The starting design is a 65-residue helical minibinder that lays two helices across a patch of loops and strands on Spore-associated protein A, from an unclassified Streptomyces.

Target sequence: MLAAGATIGLPGTAQAASAYNGACGSGYTVIDQQRLESGATVFLTYSSGGYNCVVTVREYTGVVESMNAWIMRSGDESSSDEDPGDFTSYAGPVYTYAKGSCVDWGGSYMYGSTTQRGTHCG

Starting binder sequence: SDREEYRKLQGMLRQRYAAQERARAIIADHPGSQEARGAAPHLAFLQREEPHIIRRMLEVLERMA

Predicted structure:
Amino acid sequence: MLAAGATIGLPGTAQAASAYNGACGSGYTVIDQQRLESGATVFLTYSSGGYNCVVTVREYTGVVESMNAWIMRSGDESSSDEDPGDFTSYAGPVYTYAKGSCVDWGGSYMYGSTTQRGTHCG
Amino acid sequence: SDREEYRKLQGMLRQRYAAQERARAIIADHPGSQEARGAAPHLAFLQREEPHIIRRMLEVLERMA
């Protein structure tokens, strides 16, 4: 079985954990990720307190470029958080309380972006 | 659609070109700086990815023919 995604980590790889920079803080664990073909990865993390957090982390850092990380409870724009800006390494962290809800999340770096809707319900 | 995908790929190439120009300018205008040192591998990555995007555009064009 082959994953259809471009590089959402190779099957069985710890690539997502090793690339995640810890910006969401202690107690947050990566539960999903989406690699952008522009050279960054958007990480979705979870805390047992019911919060989700997103960061967009670059593979090559140092040059200021346009980036974003965002999250919301699906269908609830009032829960949205985002961090659009010009950064050298990562965008975010951004947080929303989503226990009992699905989350929409995503991010961007230069020409690459991802939008995930209706995920991780529960 | 193939036409929407082609338009998206065109936009990606434009953004990549702009990013390459930013990196080249830093290297040319501030040689030896820490920013120039970071710009070099960033530029190399952008250059490595360009053929992959062009190949995807050619594939879309073939489907539209």

On the binder's first helix, Met12, Gln15 and Arg16 gather around the target's Tyr111, Arg22 forms a salt bridge with target Glu65, and Ile26 rests on target Val63. On the second, His42 hydrogen-bonds to the target's Glu65 and Tyr109, while Pro41, Phe45 and Arg48 meet target Tyr60, and Arg56 pairs with target Glu37.

All structures and binding effects here are computed, not measured. Each mutant is compared with the baseline, the best design so far, and every swap is made in the binder.

## His42 to Asn, Phe45 to His

Besides making its hydrogen bonds, His42 touches the target's Val63 and Met110, while Phe45 lies against target Ser38, Gly39 and Tyr60. What does swapping His42 to Asn and Phe45 to His do to affinity?

It lowers predicted affinity sharply, and no reliable bound structure emerges. Two well-connected residues change at once, so this mutant cannot divide the blame.

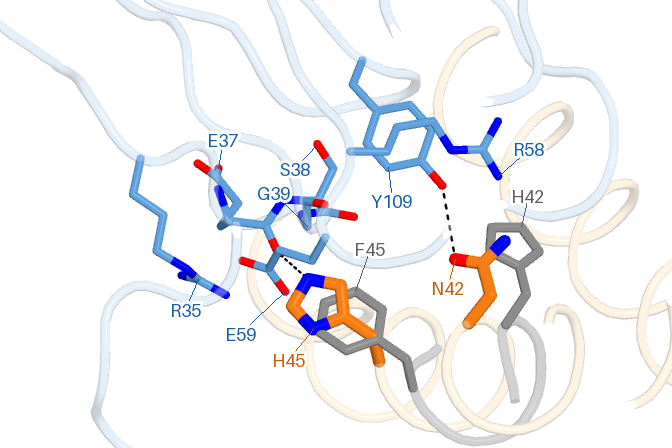
His42 to Asn and Phe45 to His, with old side chains in gray, new ones in orange, and target residues including Ser38, Gly39 and Tyr109 in blue. Throughout, dashed lines are the polar contacts of just the one model drawn; the description keeps to bonds found in a majority of the models.

## Ile26 to Val, Arg56 to Phe

Ile26 leans on target Val63, and Arg56 pairs with target Glu37. Does swapping Ile26 to Val and Arg56 to Phe disrupt association?

Yes, the predicted association is weaker. Phenylalanine cannot form a salt bridge and valine has less reach than isoleucine, so either could be responsible.

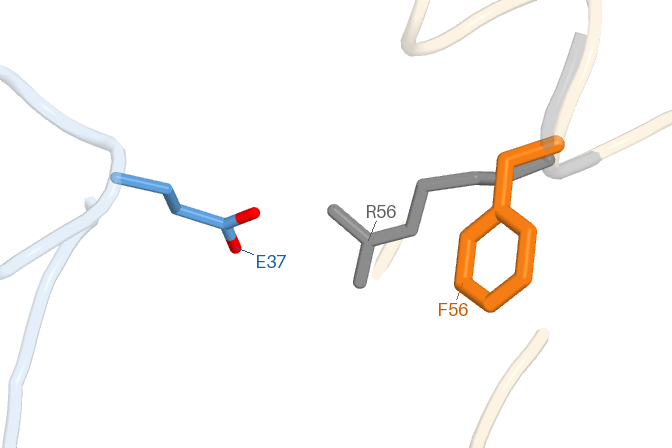
Arg56 to Phe beside target Glu37, overlaid on the baseline's pose.

## Ala39 to Trp

The binder's Ala39 only grazes target Val63. Would the Ala39 to Trp mutant outcompete the baseline?

No, it is predicted to lose by a wide margin. The likely problem is space, since a site that accepts a methyl group may have no room for tryptophan's double ring.

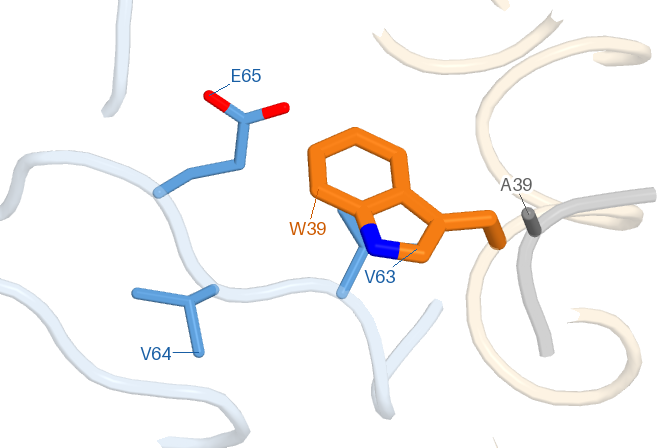
Ala39 to Trp in the baseline's pose, near target Val63, Val64 and Glu65.

## Glu49 to Asp, Arg56 to Leu

Glu49 has no consistent partner on the target, whereas Arg56 has target Glu37. What happens to affinity with Glu49 to Asp and Arg56 to Leu?

Predicted affinity falls. Removing the Arg56 salt bridge again accompanies a loss, which suggests it is useful, though neither mutant tests it alone.

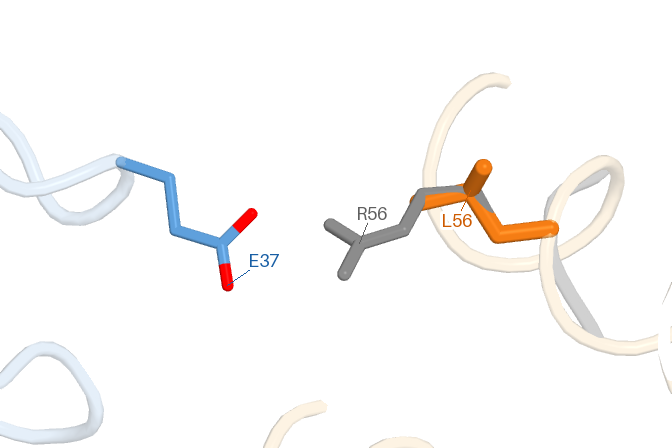
Arg56 to Leu beside target Glu37, superimposed on the baseline's pose.

## Gly38 to Leu, Phe45 to Val

The binder's Gly38 brushes target Thr61, and Phe45 covers the target's Ser38, Gly39 and Tyr60. Is the mutant with Gly38 to Leu and Phe45 to Val a stronger binder?

No, it is modelled as weaker. Valine probably cannot span the surface that the flat ring covers, although the added leucine may also matter.

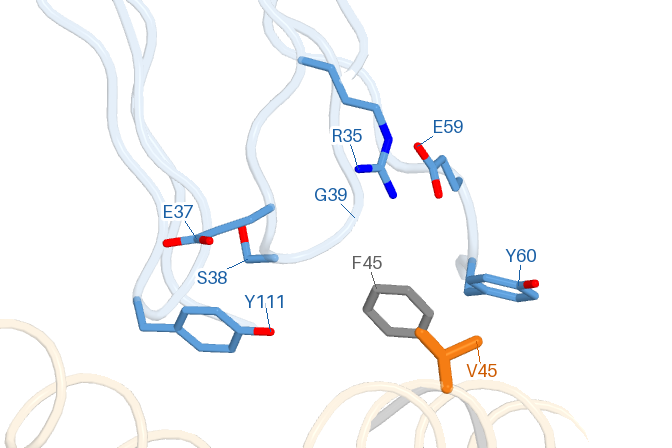
Phe45 to Val in the baseline's pose, facing target Ser38, Gly39 and Tyr60.

## Arg16 to Trp, Phe45 to Trp

Arg16 lies along target Tyr111, and Phe45 sits against target Tyr60 and the neighbouring Ser38 and Gly39. What do Arg16 to Trp and Phe45 to Trp do to affinity?

They lower computed affinity greatly. Tryptophan offers more surface, but that helps only if it fits, and one or both may crowd the interface.

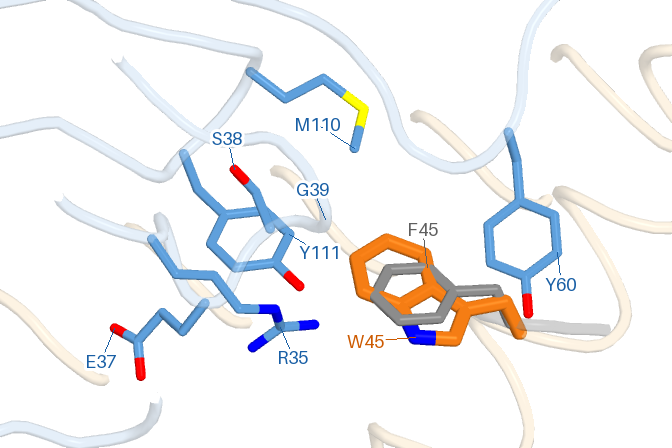
Phe45 to Trp overlaid on the baseline's pose, near target Ser38, Gly39, Tyr60 and Met110.

## Ala39 to Tyr, Glu49 to Ile

Ala39 just reaches target Val63, and Glu49 makes no lasting contact. Do Ala39 to Tyr and Glu49 to Ile disrupt association?

Yes, severely, according to the prediction. Crowding at binder position 39 would explain both this result and the tryptophan one, though losing the charge of Glu49 could contribute.

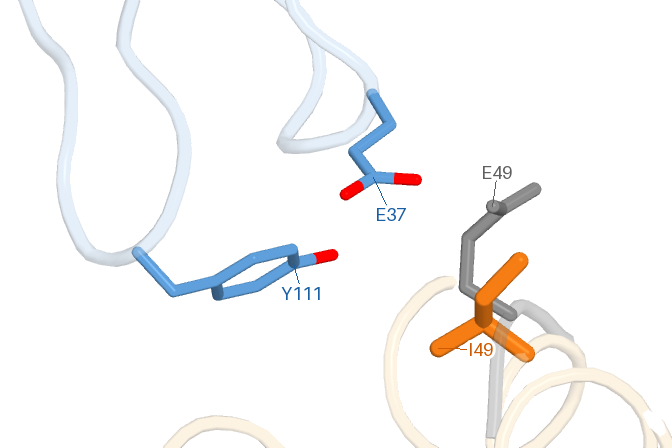
Glu49 to Ile in the baseline's pose, with target Glu37 and Tyr111.

## Phe45 to His

Phe45 presents a nonpolar ring to the target's Ser38, Gly39 and Tyr60. Would a mutant with only Phe45 to His outcompete the baseline?

No, it is expected to lose heavily. Histidine is also flat, but it is smaller and more polar, and probably covers this patch poorly. This swap alone could account for the first mutant's loss.

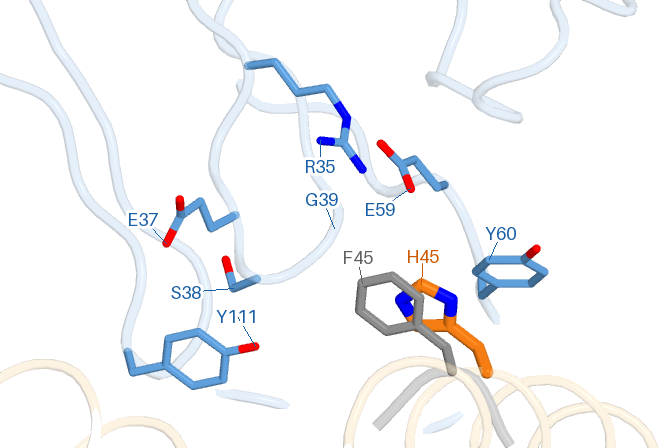
Phe45 to His among target residues including Ser38, Gly39 and Tyr60.

## Met12 to Leu, Glu49 to Asp

Met12 touches the target's Glu37 and Tyr111, while Glu49 has no regular contact. What happens to affinity when Met12 to Leu and Glu49 to Asp are introduced?

Modelled affinity falls, conservative as both swaps are. Branched leucine may fit less well than flexible methionine, but Asp49 has now appeared in two weaker mutants and cannot be cleared.

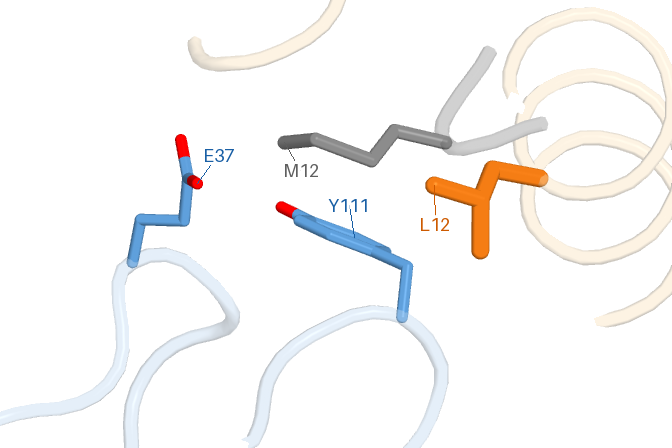
Met12 to Leu next to target Glu37 and Tyr111.

## Met12 to Tyr, Phe45 to Tyr

Met12 sits by target Glu37 and Tyr111, and Phe45 by target Ser38, Gly39 and Tyr60. Do Met12 to Tyr and Phe45 to Tyr make a stronger binder?

No, the mutant is predicted to be far weaker. The extra hydroxyl at position 45 may be hard to bury, or the ring at position 12 may be too bulky.

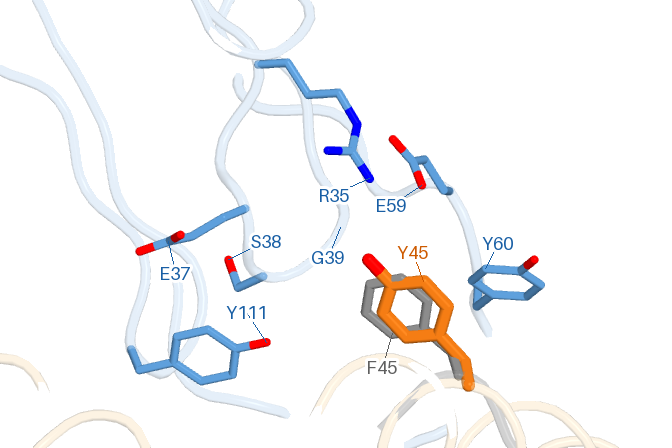
Phe45 to Tyr placed in the baseline's pose, near target Ser38, Gly39 and Tyr60.

## Pro41 to Ile

Pro41 rests against target Tyr60. What does Pro41 to Ile do to affinity?

It lowers predicted affinity steeply, so the starting design remains the baseline. Proline often stacks well on aromatic rings and also shapes the local backbone, and isoleucine may fail at either job.

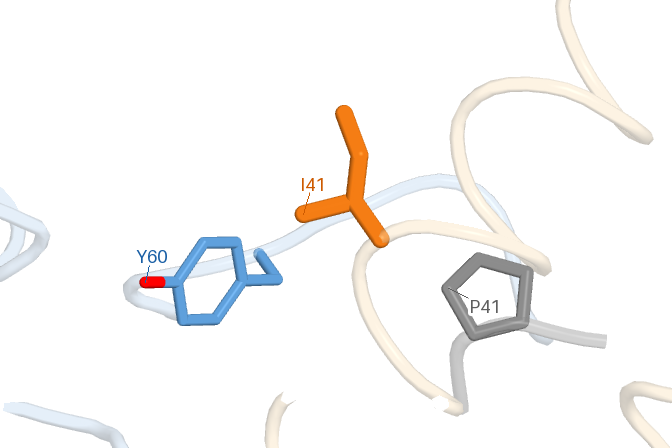
Pro41 to Ile beside target Tyr60.

## Gln15 to Val, Ile53 to Val

Gln15 touches target Tyr111 and hydrogen-bonds to its backbone, while Ile53 makes no sustained contact. Do Gln15 to Val and Ile53 to Val disrupt association?

No, predicted association is strongly promoted, and both swaps enter the baseline. Val15 gives up the hydrogen bond but nestles against the target's Met110 and Tyr111, which plausibly prefer a hydrophobic partner. Val53 still has no settled contact, though this mutant cannot show how the credit divides.

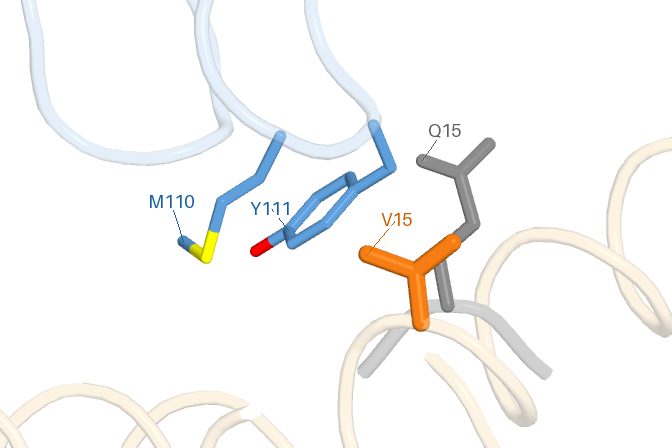
Gln15 to Val with target Met110 and Tyr111.

## His42 to Glu, Phe45 to His

In the new baseline, His42 touches target Val63, Glu65 and Met110 and hydrogen-bonds to Glu65 and Tyr109. Phe45 keeps its patch by target Tyr60. Would a mutant with His42 to Glu and Phe45 to His outcompete the baseline?

No, it is predicted to fall far behind. Phe45 to His is already costly alone, and a glutamate facing target Glu65 may add charge repulsion.

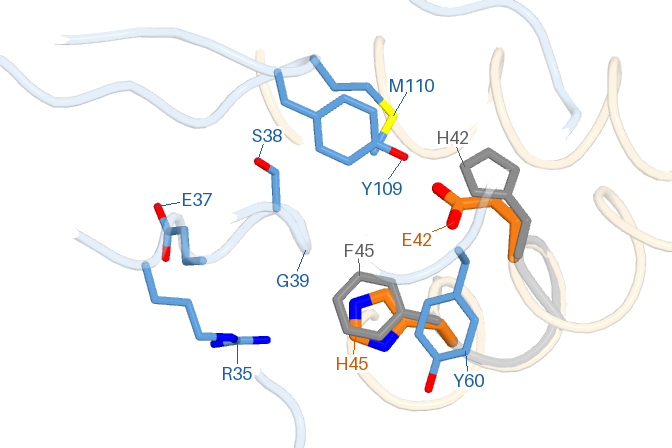
His42 to Glu and Phe45 to His in the baseline's pose, near target Ser38, Tyr60, Tyr109 and Met110.

## Val53 to Ile

Val53 has no regular contact with the target. What happens to affinity when Val53 to Ile restores the starting residue?

Computed affinity falls, so valine contributes here and stays. Ile53 skims target Tyr111, and elsewhere the binder's His42 loses its hydrogen bond to target Tyr109. The extra carbon may alter how the helices settle, but the contacts give no firm explanation.

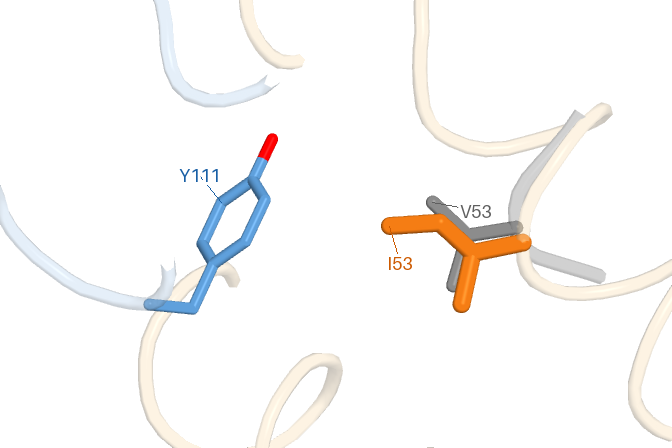
Val53 to Ile near target Tyr111.

## Phe45 to Trp

Phe45 still lies across the target's Ser38, Gly39 and Tyr60. Is the mutant with only Phe45 to Trp a stronger binder?

No, it is modelled as much weaker. With histidine and tryptophan each failing alone, the site seems to need phenylalanine's particular size and nonpolar character.

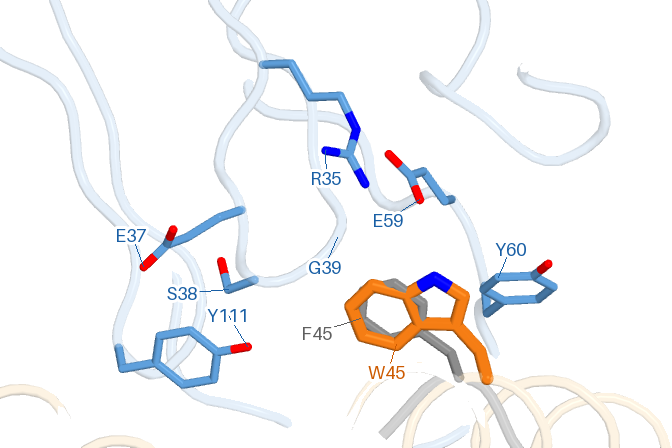
Phe45 to Trp with target residues including Ser38, Gly39 and Tyr60.

## Val15 to Ile, Arg16 to Val

Val15 contacts target Met110 and Tyr111, and Arg16 now both touches and hydrogen-bonds to that tyrosine. What do Val15 to Ile and Arg16 to Val do to affinity?

They raise predicted affinity, and both are carried forward. Ile15 keeps both partners, and Val16 touches target Tyr111 without the hydrogen bond. On the second helix, Leu46 now meets target Met110 and Glu49 hydrogen-bonds to target Tyr111. Together the swaps may seat the binder more snugly around this loop, though neither is tested separately.

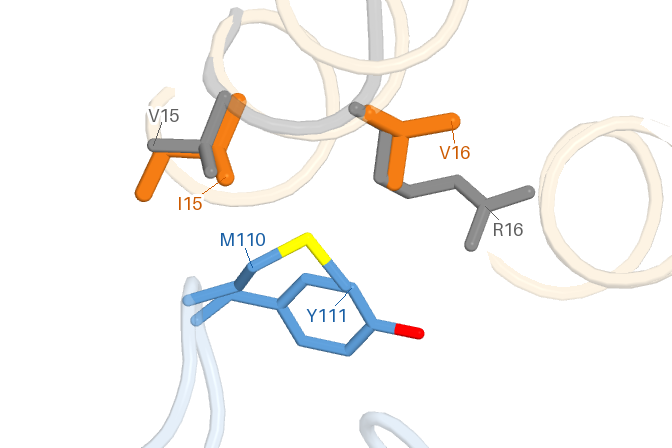
Val15 to Ile and Arg16 to Val beside target Met110 and Tyr111.

## Gly38 to Asp

The binder's Gly38 makes only glancing contact with target Thr61. Does Gly38 to Asp disrupt association?

No, predicted association is promoted, and Asp38 joins the baseline. It rests against target Gly62, with no salt bridge seen. A short side chain may reach the loop where glycine cannot, and replacing flexible glycine may also steady the helix.

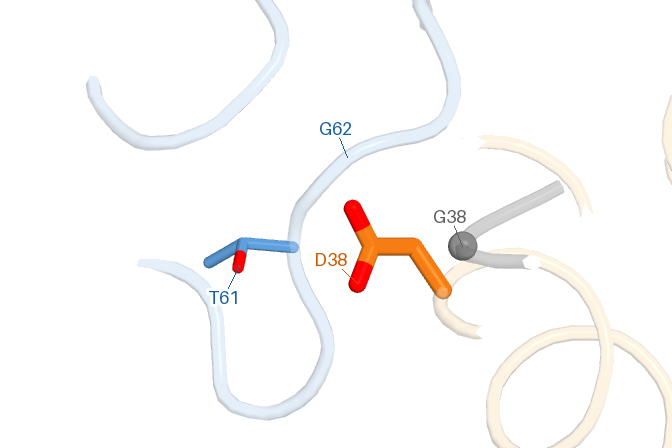
Gly38 to Asp next to target Thr61 and Gly62.

## Leu46 to Met

Leu46 presses on target Met110. Would the Leu46 to Met mutant outcompete the baseline?

Plausibly not, as the two are predicted to be evenly matched, and Leu46 stays. Met46 reaches both target Met110 and Tyr111, His42 regains a hydrogen bond to target Tyr109, and Glu49 leans on target Tyr111, but Asp38 leaves target Gly62. These changes may offset one another, or simply matter little.

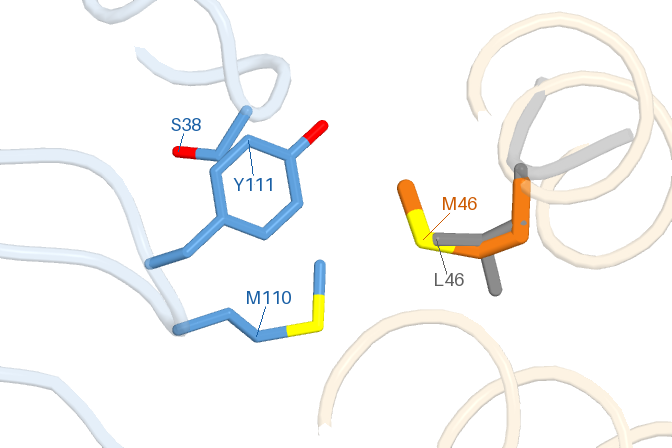
Leu46 to Met among target Ser38, Met110 and Tyr111.

## His42 to Asp

His42 fits against the target's Val63, Glu65 and Met110 and hydrogen-bonds to that glutamate. What happens to affinity when His42 to Asp is introduced?

Predicted affinity falls drastically, with no convincing bound structure, so His42 stays. Aspartate probably puts a negative charge beside target Glu65 while removing both a hydrogen-bond donor and the ring that meets the nonpolar neighbours.

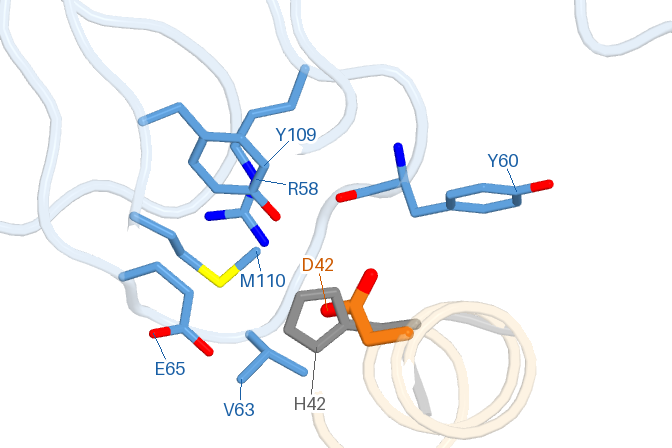
His42 to Asp overlaid on the baseline's pose, near target Val63, Glu65, Tyr109 and Met110.

## What this target wants from a binder

The best design overall carries Gln15 to Ile, Arg16 to Val, Gly38 to Asp and Ile53 to Val. It is predicted to bind far better than the start, with a confidently modelled interface.

Its sequence: SDREEYRKLQGMLRIVYAAQERARAIIADHPGSQEARDAAPHLAFLQREEPHVIRRMLEVLERMA

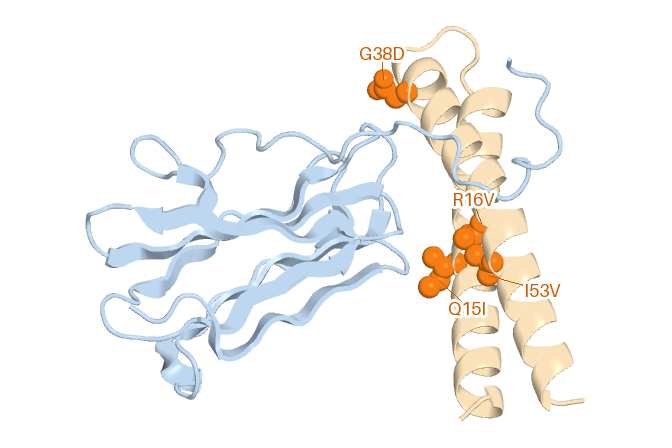
The whole final complex, with the target in pale blue, the binder in pale orange and side chains that differ from the start as orange spheres.

The predictions favor keeping three residues at the heart of the second helix: Pro41 against target Tyr60, His42 bonded to target Glu65 between Val63 and Met110, and Phe45 across target Ser38, Gly39 and Tyr60. Every single swap tried at these positions brings a large predicted loss.

Around the target's Met110 and Tyr111, they favor hydrophobic side chains, supplied by the binder's Met12, Ile15, Val16 and Leu46, with Glu49 adding a hydrogen bond. They also prefer aspartate to glycine at binder position 38, and valine to isoleucine at 53. The best design keeps Ile26 on target Val63 and the salt bridges from Arg22 and Arg56 to target Glu65 and Glu37, although none of these is tested alone.

The predictions argue against a large aromatic at binder position 39, an acid at 42, and a bigger or more polar ring at 45. Across the interface, they appear to reward a close fit more than extra bulk or extra hydrogen bonds.